# Side-chain replacements in a minibinder against a fungal CoA-binding domain-containing protein

The target was a fungal CoA-binding domain-containing protein.

Target sequence: MNPSLFFANKTCYGVVGASADRSKFGNKVLRWYLDRSLNAVPVNPKAPSIENIACVSSIADLKEPSKTAISIITPPSVTLQVLKQAHAMGIKDLWLQPGCESSEVNELVQQWTNAGAGMNVIFGGPCILVIGDAALMESSKL

Starting binder sequence: DSEEERRDRAMVYAQFRSFLEFKRRHSSRRALIAYGRILLRIVEDHPRLYRMLLRMIEEALRQ

Predicted structure:
């Protein structure tokens, strides 16, 4: 996993599990991107917009998968589905916020690593709200 | 424990792990307090999570 690579050469950031409730981490992560003038799109099938940005209902609606990275703030079963969908459509940079994993998620990521699938999955504890600024700064050196 | 509560606690634990990593690299008490305050701002609108993280940081500073 490589947090600085997550930001390299990206035109869009999908926030899967975005929330309109500003006290929820799904909203805090969206605002983290917006405060840094990064192009973030909330992914939420139930809300028309969040923080005045139109939502898309799934990651399938994100443009340019090869230049898209996603932050994931979802229950583990949803996380697993999102990972499989991202792999199938060519989104390779994925940041799982703490609490979004399961043994099944960890097995999938290990399977990708063993197969050399080219996925960059940040998981196992790193939080973008804590280390994201350092990772973003390091990405500017690439 | 709801699923959301478990995710909230995981976020707080991730913040505390970051504090411990910072403490491993730095010995200045002033720097540790300043970094702890940065982390606490992330949860300043969650009183239960704020108190939880604050207690964990305070305990770590006592050693």

Every structure and outcome below reflects a computed prediction of the interface, not a laboratory measurement.

## Glutamate 3 to serine, arginine 7 to alanine, tyrosine 35 to isoleucine

In the starting binder, Glu3 rested on target Pro75, Arg7 lay against target Thr74, Pro75 and Gly99, and Tyr35 grazed target Val130. With all three replaced, the design was expected to be a weaker binder. It could not be placed reliably, and no single replacement could be blamed.

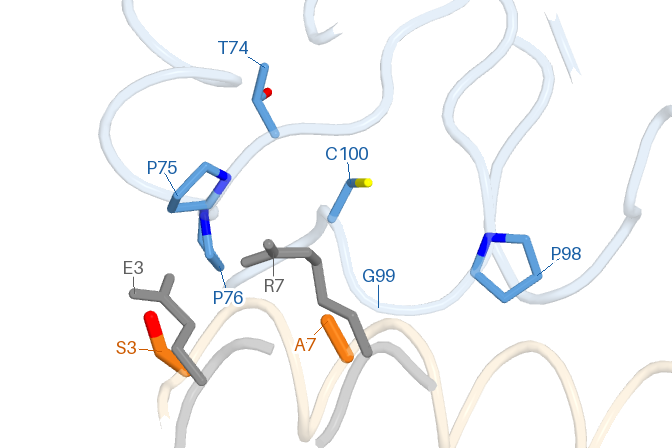
Arginine 7 to alanine and glutamate 3 to serine, overlaid on the earlier pose, with old side chains gray, new ones orange and target residues, including Thr74, Pro75 and Gly99, blue. These views use one predicted model apiece and draw its polar contacts as dashes; the description keeps to bonds found in a majority of the models.

## Alanine 10 to glycine

Binder Ala10 lightly touched target Pro98 and Gly99. Glycine was expected to make a weaker binder. No dependable pose emerged; the added flexibility may have destabilized the first helix.

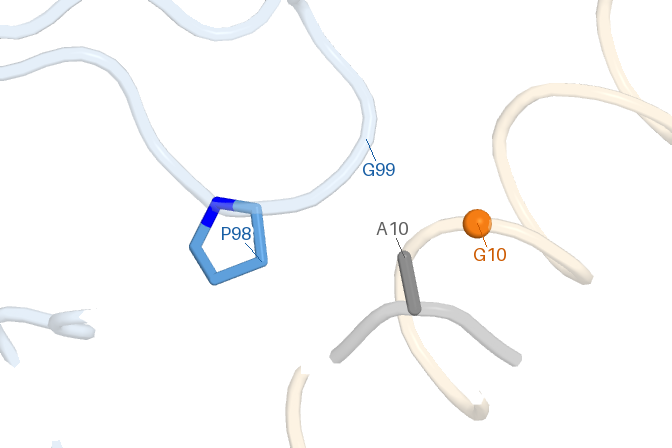
Alanine 10 to glycine, beside target Pro98 and Gly99.

## Isoleucine 38 to phenylalanine

Ile38, in the binder's second helix, had no lasting target contact. The phenylalanine version was expected to be a much stronger binder and succeeded the starting sequence as the working design. Phe38 settled against target Val130, while binder Met11 exchanged target Gln97 for Cys127. The larger ring probably covered hydrophobic surface beyond isoleucine's reach.

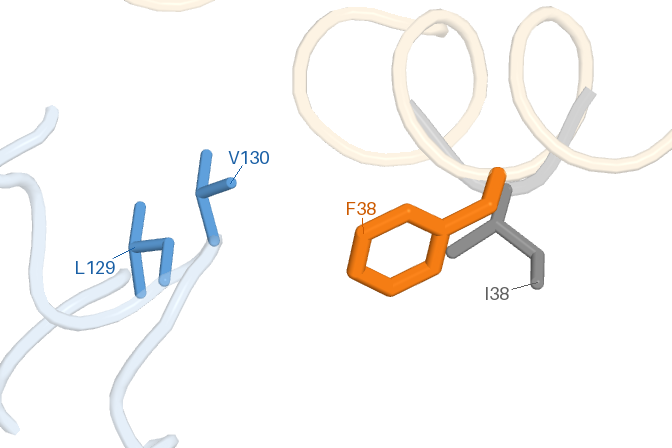
Isoleucine 38 to phenylalanine, beside target Leu129 and Val130.

## Arginine 7 to tryptophan, methionine 11 to tyrosine, isoleucine 42 to glutamine

Binder Arg7 met target Thr74, Pro75, Gly99 and Cys100; Met11 met target Phe25, Pro98 and Cys127; Ile42 met target Lys28, Leu129 and Val130. A much weaker binder was expected from these replacements. The pose was uncertain, leaving crowding or lost hydrophobic contact as possible causes.

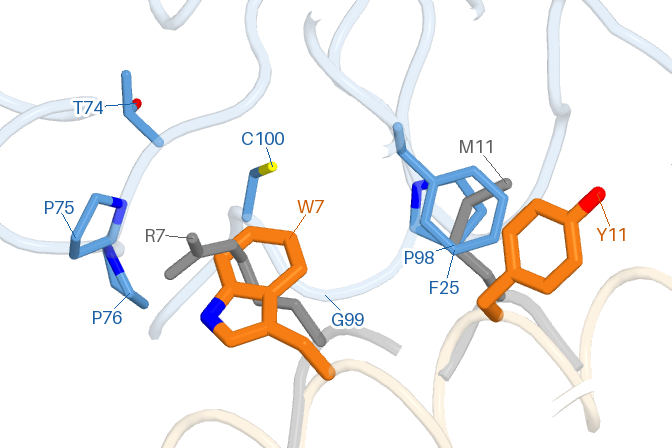
Arginine 7 to tryptophan and methionine 11 to tyrosine, overlaid on the earlier pose near target Phe25, Thr74 and Pro98.

## Glutamate 4 to aspartate

Glu4, in the binder's first helix, lay along target Lys24 and formed a salt bridge with it. Shortening it was expected to give a weaker binder. Asp4 kept the bridge but lost the packing, suggesting that charge alone was insufficient. Binder Asp45 also lost contact with target Ser23.

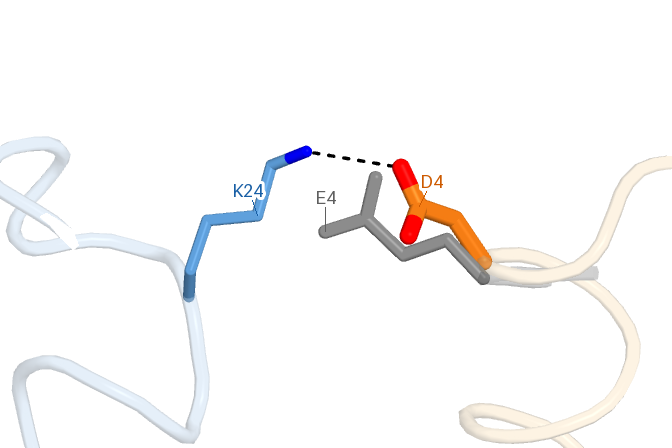
Glutamate 4 to aspartate, beside target Lys24.

## Glycine 36 to alanine

Gly36, in the binder's second helix, made no persistent target contact. With alanine, the design was expected to be a stronger binder and became the working design. Ala36 gained no contact that would explain this; alanine may simply have stabilized the helix.

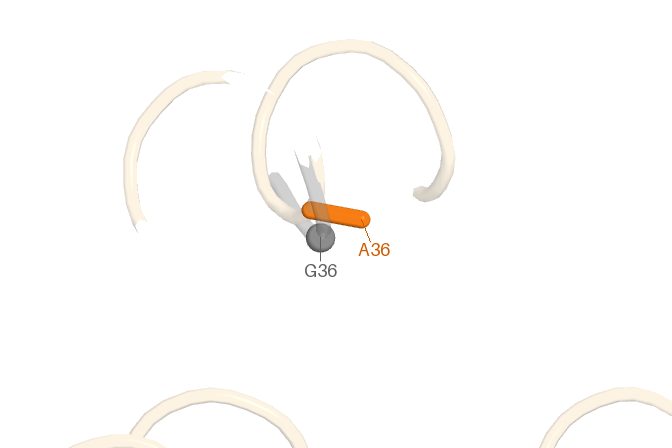
Glycine 36 to alanine, with no target residue near enough to draw.

## Arginine 7 to methionine

Binder Arg7 now rested on target Thr74 and Gly99. Methionine left the expected binding about the same and was not kept. It retained those contacts and added target Ile73 and Pro75, although binder Ile42 lost target Val130. Length and flexibility apparently mattered more here than charge.

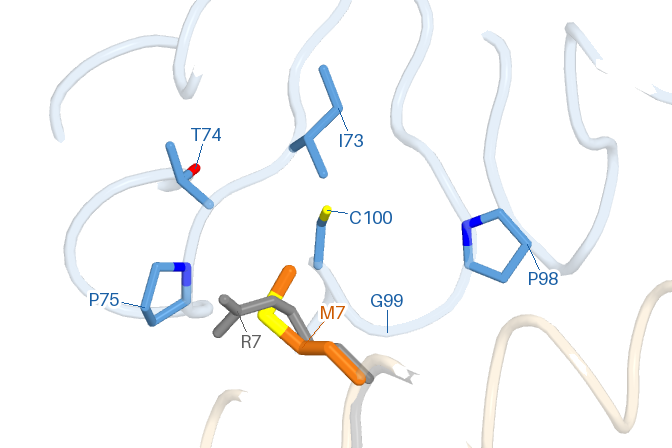
Arginine 7 to methionine, near target Ile73, Thr74, Pro75 and Gly99.

## Aspartate 8 to asparagine

Binder Asp8 only brushed target Phe25. The asparagine design was expected to be a comparable binder and was set aside. Asn8 sat more firmly against Phe25, a gain perhaps offset by binder Ile42 losing target Val130.

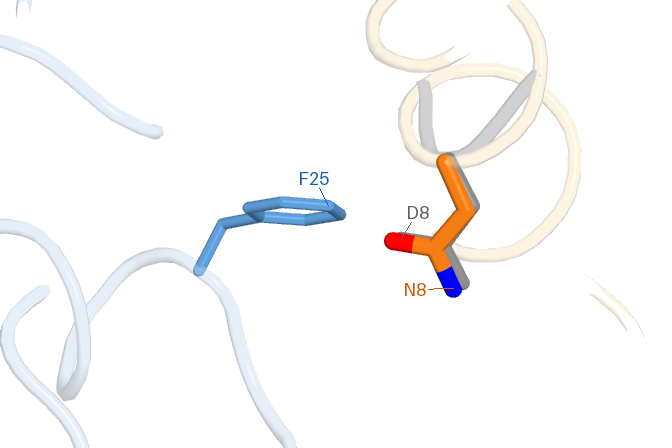
Aspartate 8 to asparagine, beside target Phe25.

## Alanine 14 to threonine

Ala14, in the binder's first helix, sat against target Pro98. A weaker binder was expected with threonine. Thr14 kept that contact and hydrogen-bonded to the target's Gly125 backbone, but binder Ile42 lost target Val130. The branched side chain may have suited the helix poorly.

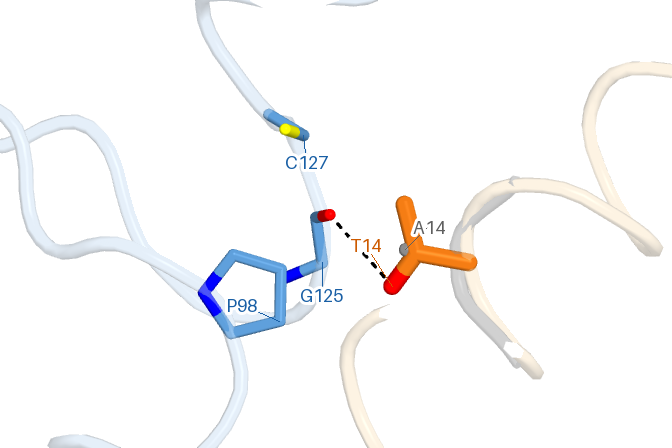
Alanine 14 to threonine, near target Pro98, Gly125 and Cys127.

## Arginine 7 to methionine, phenylalanine 38 to arginine, leucine 54 to arginine

Binder Arg7 touched target Thr74 and Gly99, Phe38 covered target Val130, and Leu54, in the third helix, had no stable target contact. This design was expected to be a much weaker binder. Arg38 traded packing for a hydrogen bond to the Val130 backbone, while Arg54 stayed off the target. Since Met7 alone had been neutral, the new arginines were the likelier cause, perhaps by disrupting the interface or the fold.

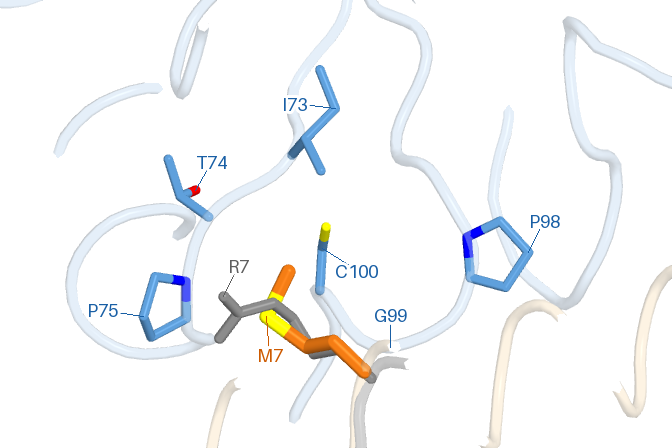
Arginine 7 to methionine, near target Ile73, Thr74, Pro75 and Gly99.

## Alanine 10 to arginine, phenylalanine 38 to leucine, aspartate 45 to isoleucine

Binder Ala10 and Phe38 contacted target Pro98 and Val130, respectively, and Asp45, in a binder loop, formed a salt bridge with target Lys28. Together, the replacements were expected to yield a much weaker binder. No reliable pose resulted. Isoleucine could not preserve the bridge, but its share of the loss was unknown.

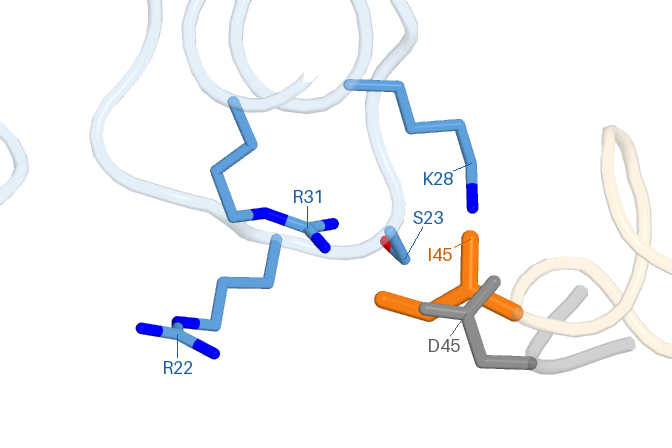
Aspartate 45 to isoleucine, overlaid on the earlier pose near target Ser23, Lys28 and Arg31.

## Glutamate 4 to tyrosine, methionine 11 to tyrosine, histidine 46 to serine

Binder Glu4 paired with target Lys24, Met11 lay among target Phe25, Pro98 and Cys127, and His46 skimmed target Ser23. The design was expected to bind about as well and was not adopted. Tyr4 touched Lys24 without a salt bridge, Tyr11 kept methionine's contacts and hydrogen-bonded to target Gln97, and Ser46 had no lasting contact. Gains and losses may have cancelled.

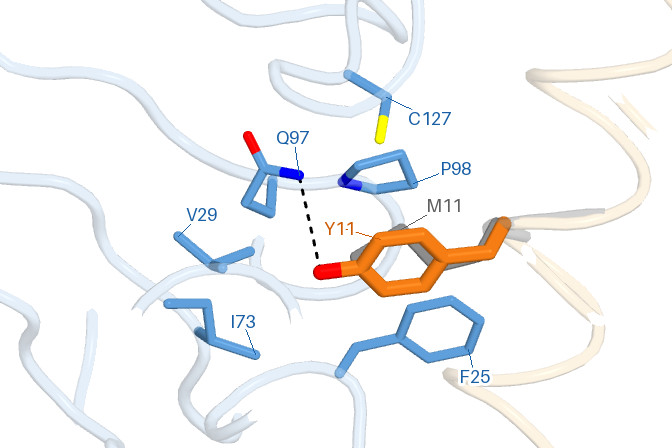
Methionine 11 to tyrosine, among target Phe25, Gln97, Pro98 and Cys127.

## Glutamate 3 to aspartate

Binder Glu3 leaned on target Pro75. Expected binding was essentially unchanged with aspartate, so the working design stood. Asp3 still reached Pro75, suggesting that the shorter acid sufficed.

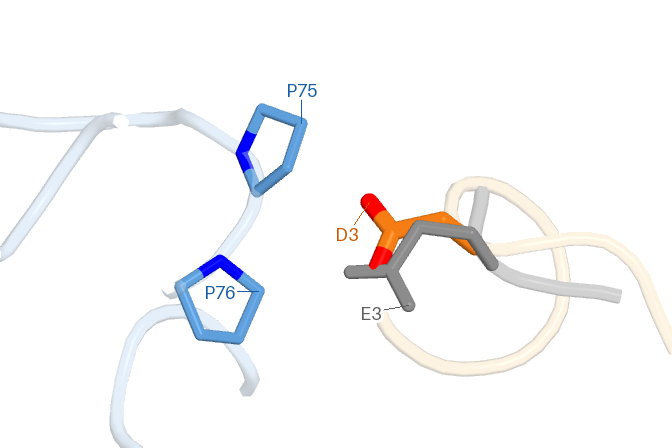
Glutamate 3 to aspartate, beside target Pro75 and Pro76.

## Isoleucine 42 to lysine

Binder Ile42 nestled against target Leu129 and Val130, and its backbone hydrogen-bonded to target Lys28. The lysine design was expected to be a much weaker binder. Its placement was unresolved, but a positive charge probably suited neither the hydrophobic patch nor nearby Lys28.

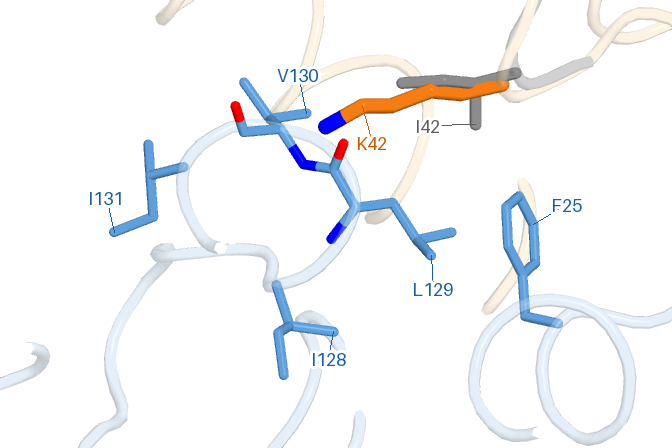
Isoleucine 42 to lysine, overlaid on the earlier pose near target Phe25, Leu129 and Val130.

## Arginine 7 to glutamine

Binder Arg7 spanned target Thr74 and Gly99. Glutamine was expected to produce a weaker binder. It hydrogen-bonded to both backbones but packed only against Gly99, so the polar bonds apparently did not repay the lost packing.

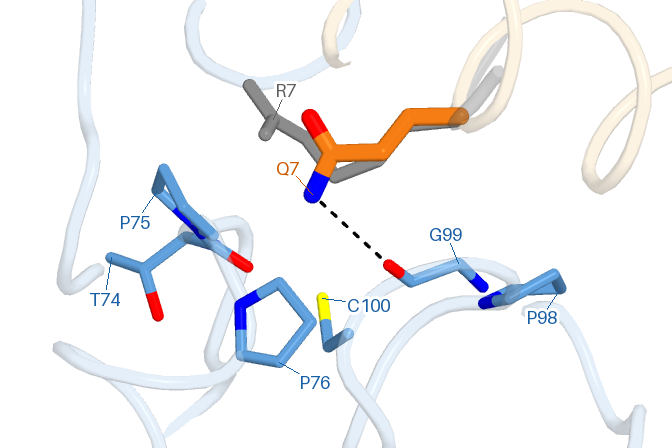
Arginine 7 to glutamine, near target Thr74 and Gly99.

## Arginine 7 to threonine

The same binder arginine, against target Thr74 and Gly99, was next replaced with threonine. The expectation was a much weaker binder. Thr7 merely grazed target Pro98 and Gly99 and was probably too short, a loss that new contacts between binder His46 and target Ser23 did not offset.

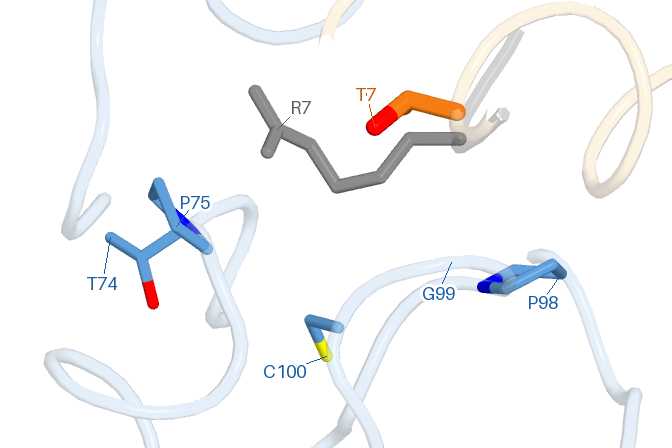
Arginine 7 to threonine, near target Thr74, Pro98 and Gly99.

## Arginine 7 to valine, alanine 10 to tryptophan, methionine 11 to leucine

Binder Arg7 met target Thr74 and Gly99, Ala10 met target Pro98, and Met11 met target Phe25, Pro98 and Cys127. This combination was expected to be a much weaker binder. It had no trustworthy pose. Valine may have been too short or tryptophan too bulky, but no replacement was tested alone.

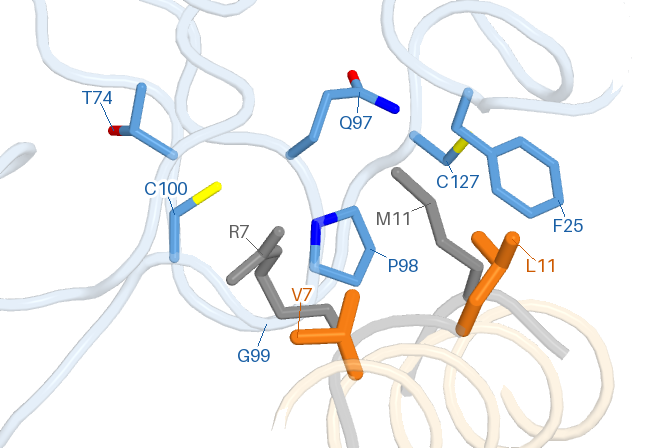
Methionine 11 to leucine and arginine 7 to valine, near target Phe25, Thr74 and Pro98.

## Glutamate 3 to arginine

Binder Glu3 lay against target Pro75. Reversing its charge was expected to give a weaker binder. Arg3 made no sustained target contact, and its positive charge may also have been unfavorable near the start of a helix.

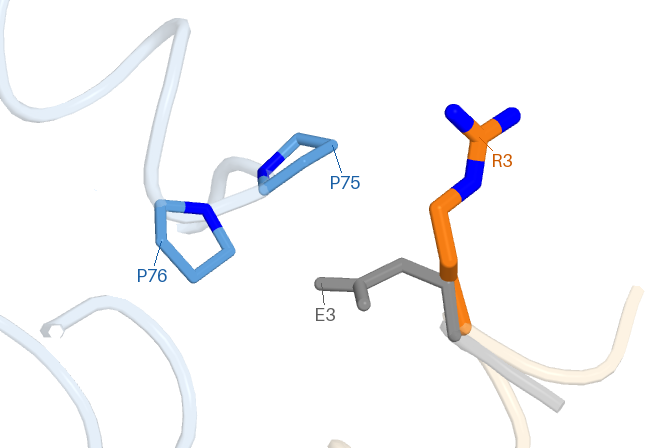
Glutamate 3 to arginine, near target Pro75 and Pro76.

## Glutamate 3 to aspartate, aspartate 8 to serine, glutamine 15 to isoleucine

In the binder's first helix, Glu3 rested on target Pro75, while Asp8 and Gln15 brushed target Phe25 and Val130, respectively. The design was expected to be a stronger binder, and all three replacements were kept. The new residues made similar contacts, and binder Glu4 lost its salt bridge to target Lys24, so the contacts did not explain the gain. Asp3 alone had been neutral, which pointed to Ser8, Ile15 or the combination.

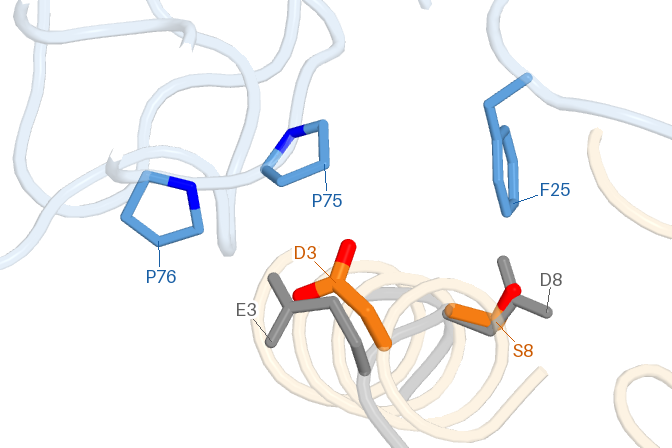
Glutamate 3 to aspartate and aspartate 8 to serine, near target Phe25, Pro75 and Pro76.

## The final design and what the predictions favored

This last working design was the best overall and was expected to be a much stronger binder than the start. It carried Asp3, Ser8, Ile15, Ala36 and Phe38, and its interface was predicted with confidence.

Final binder sequence: DSDEERRSRAMVYAIFRSFLEFKRRHSSRRALIAYARFLLRIVEDHPRLYRMLLRMIEEALRQ

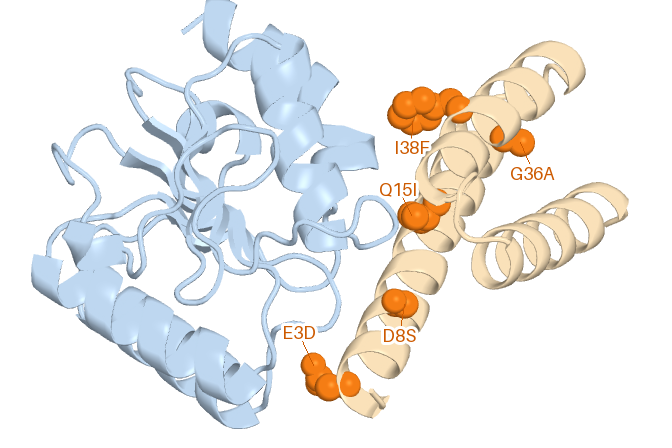
The final complex, with the target pale blue, the binder pale orange and side chains that differ from the start as orange spheres.

The predictions favored hydrophobic cover for the target's Leu129 and Val130 patch, supplied by binder Phe38, Leu39 and Ile42, with alanine rather than glycine at position 36 of the same helix. Binder Met11, Val43 and Leu49 covered target Phe25, and binder Asp45 paired with target Lys28, although none of these four was varied alone.

Along the binder's first helix, the predictions favored an acid at position 3, enough reach at 4 to lie along target Lys24, a long, flexible arginine or methionine at 7, and alanines at 10 and 14 against target Pro98. They disfavored shorter polar residues at binder position 7, arginine at 3, glycine at 10, threonine at 14 and lysine at 42. Designs that gave up packing while adding a hydrogen bond generally fared worse.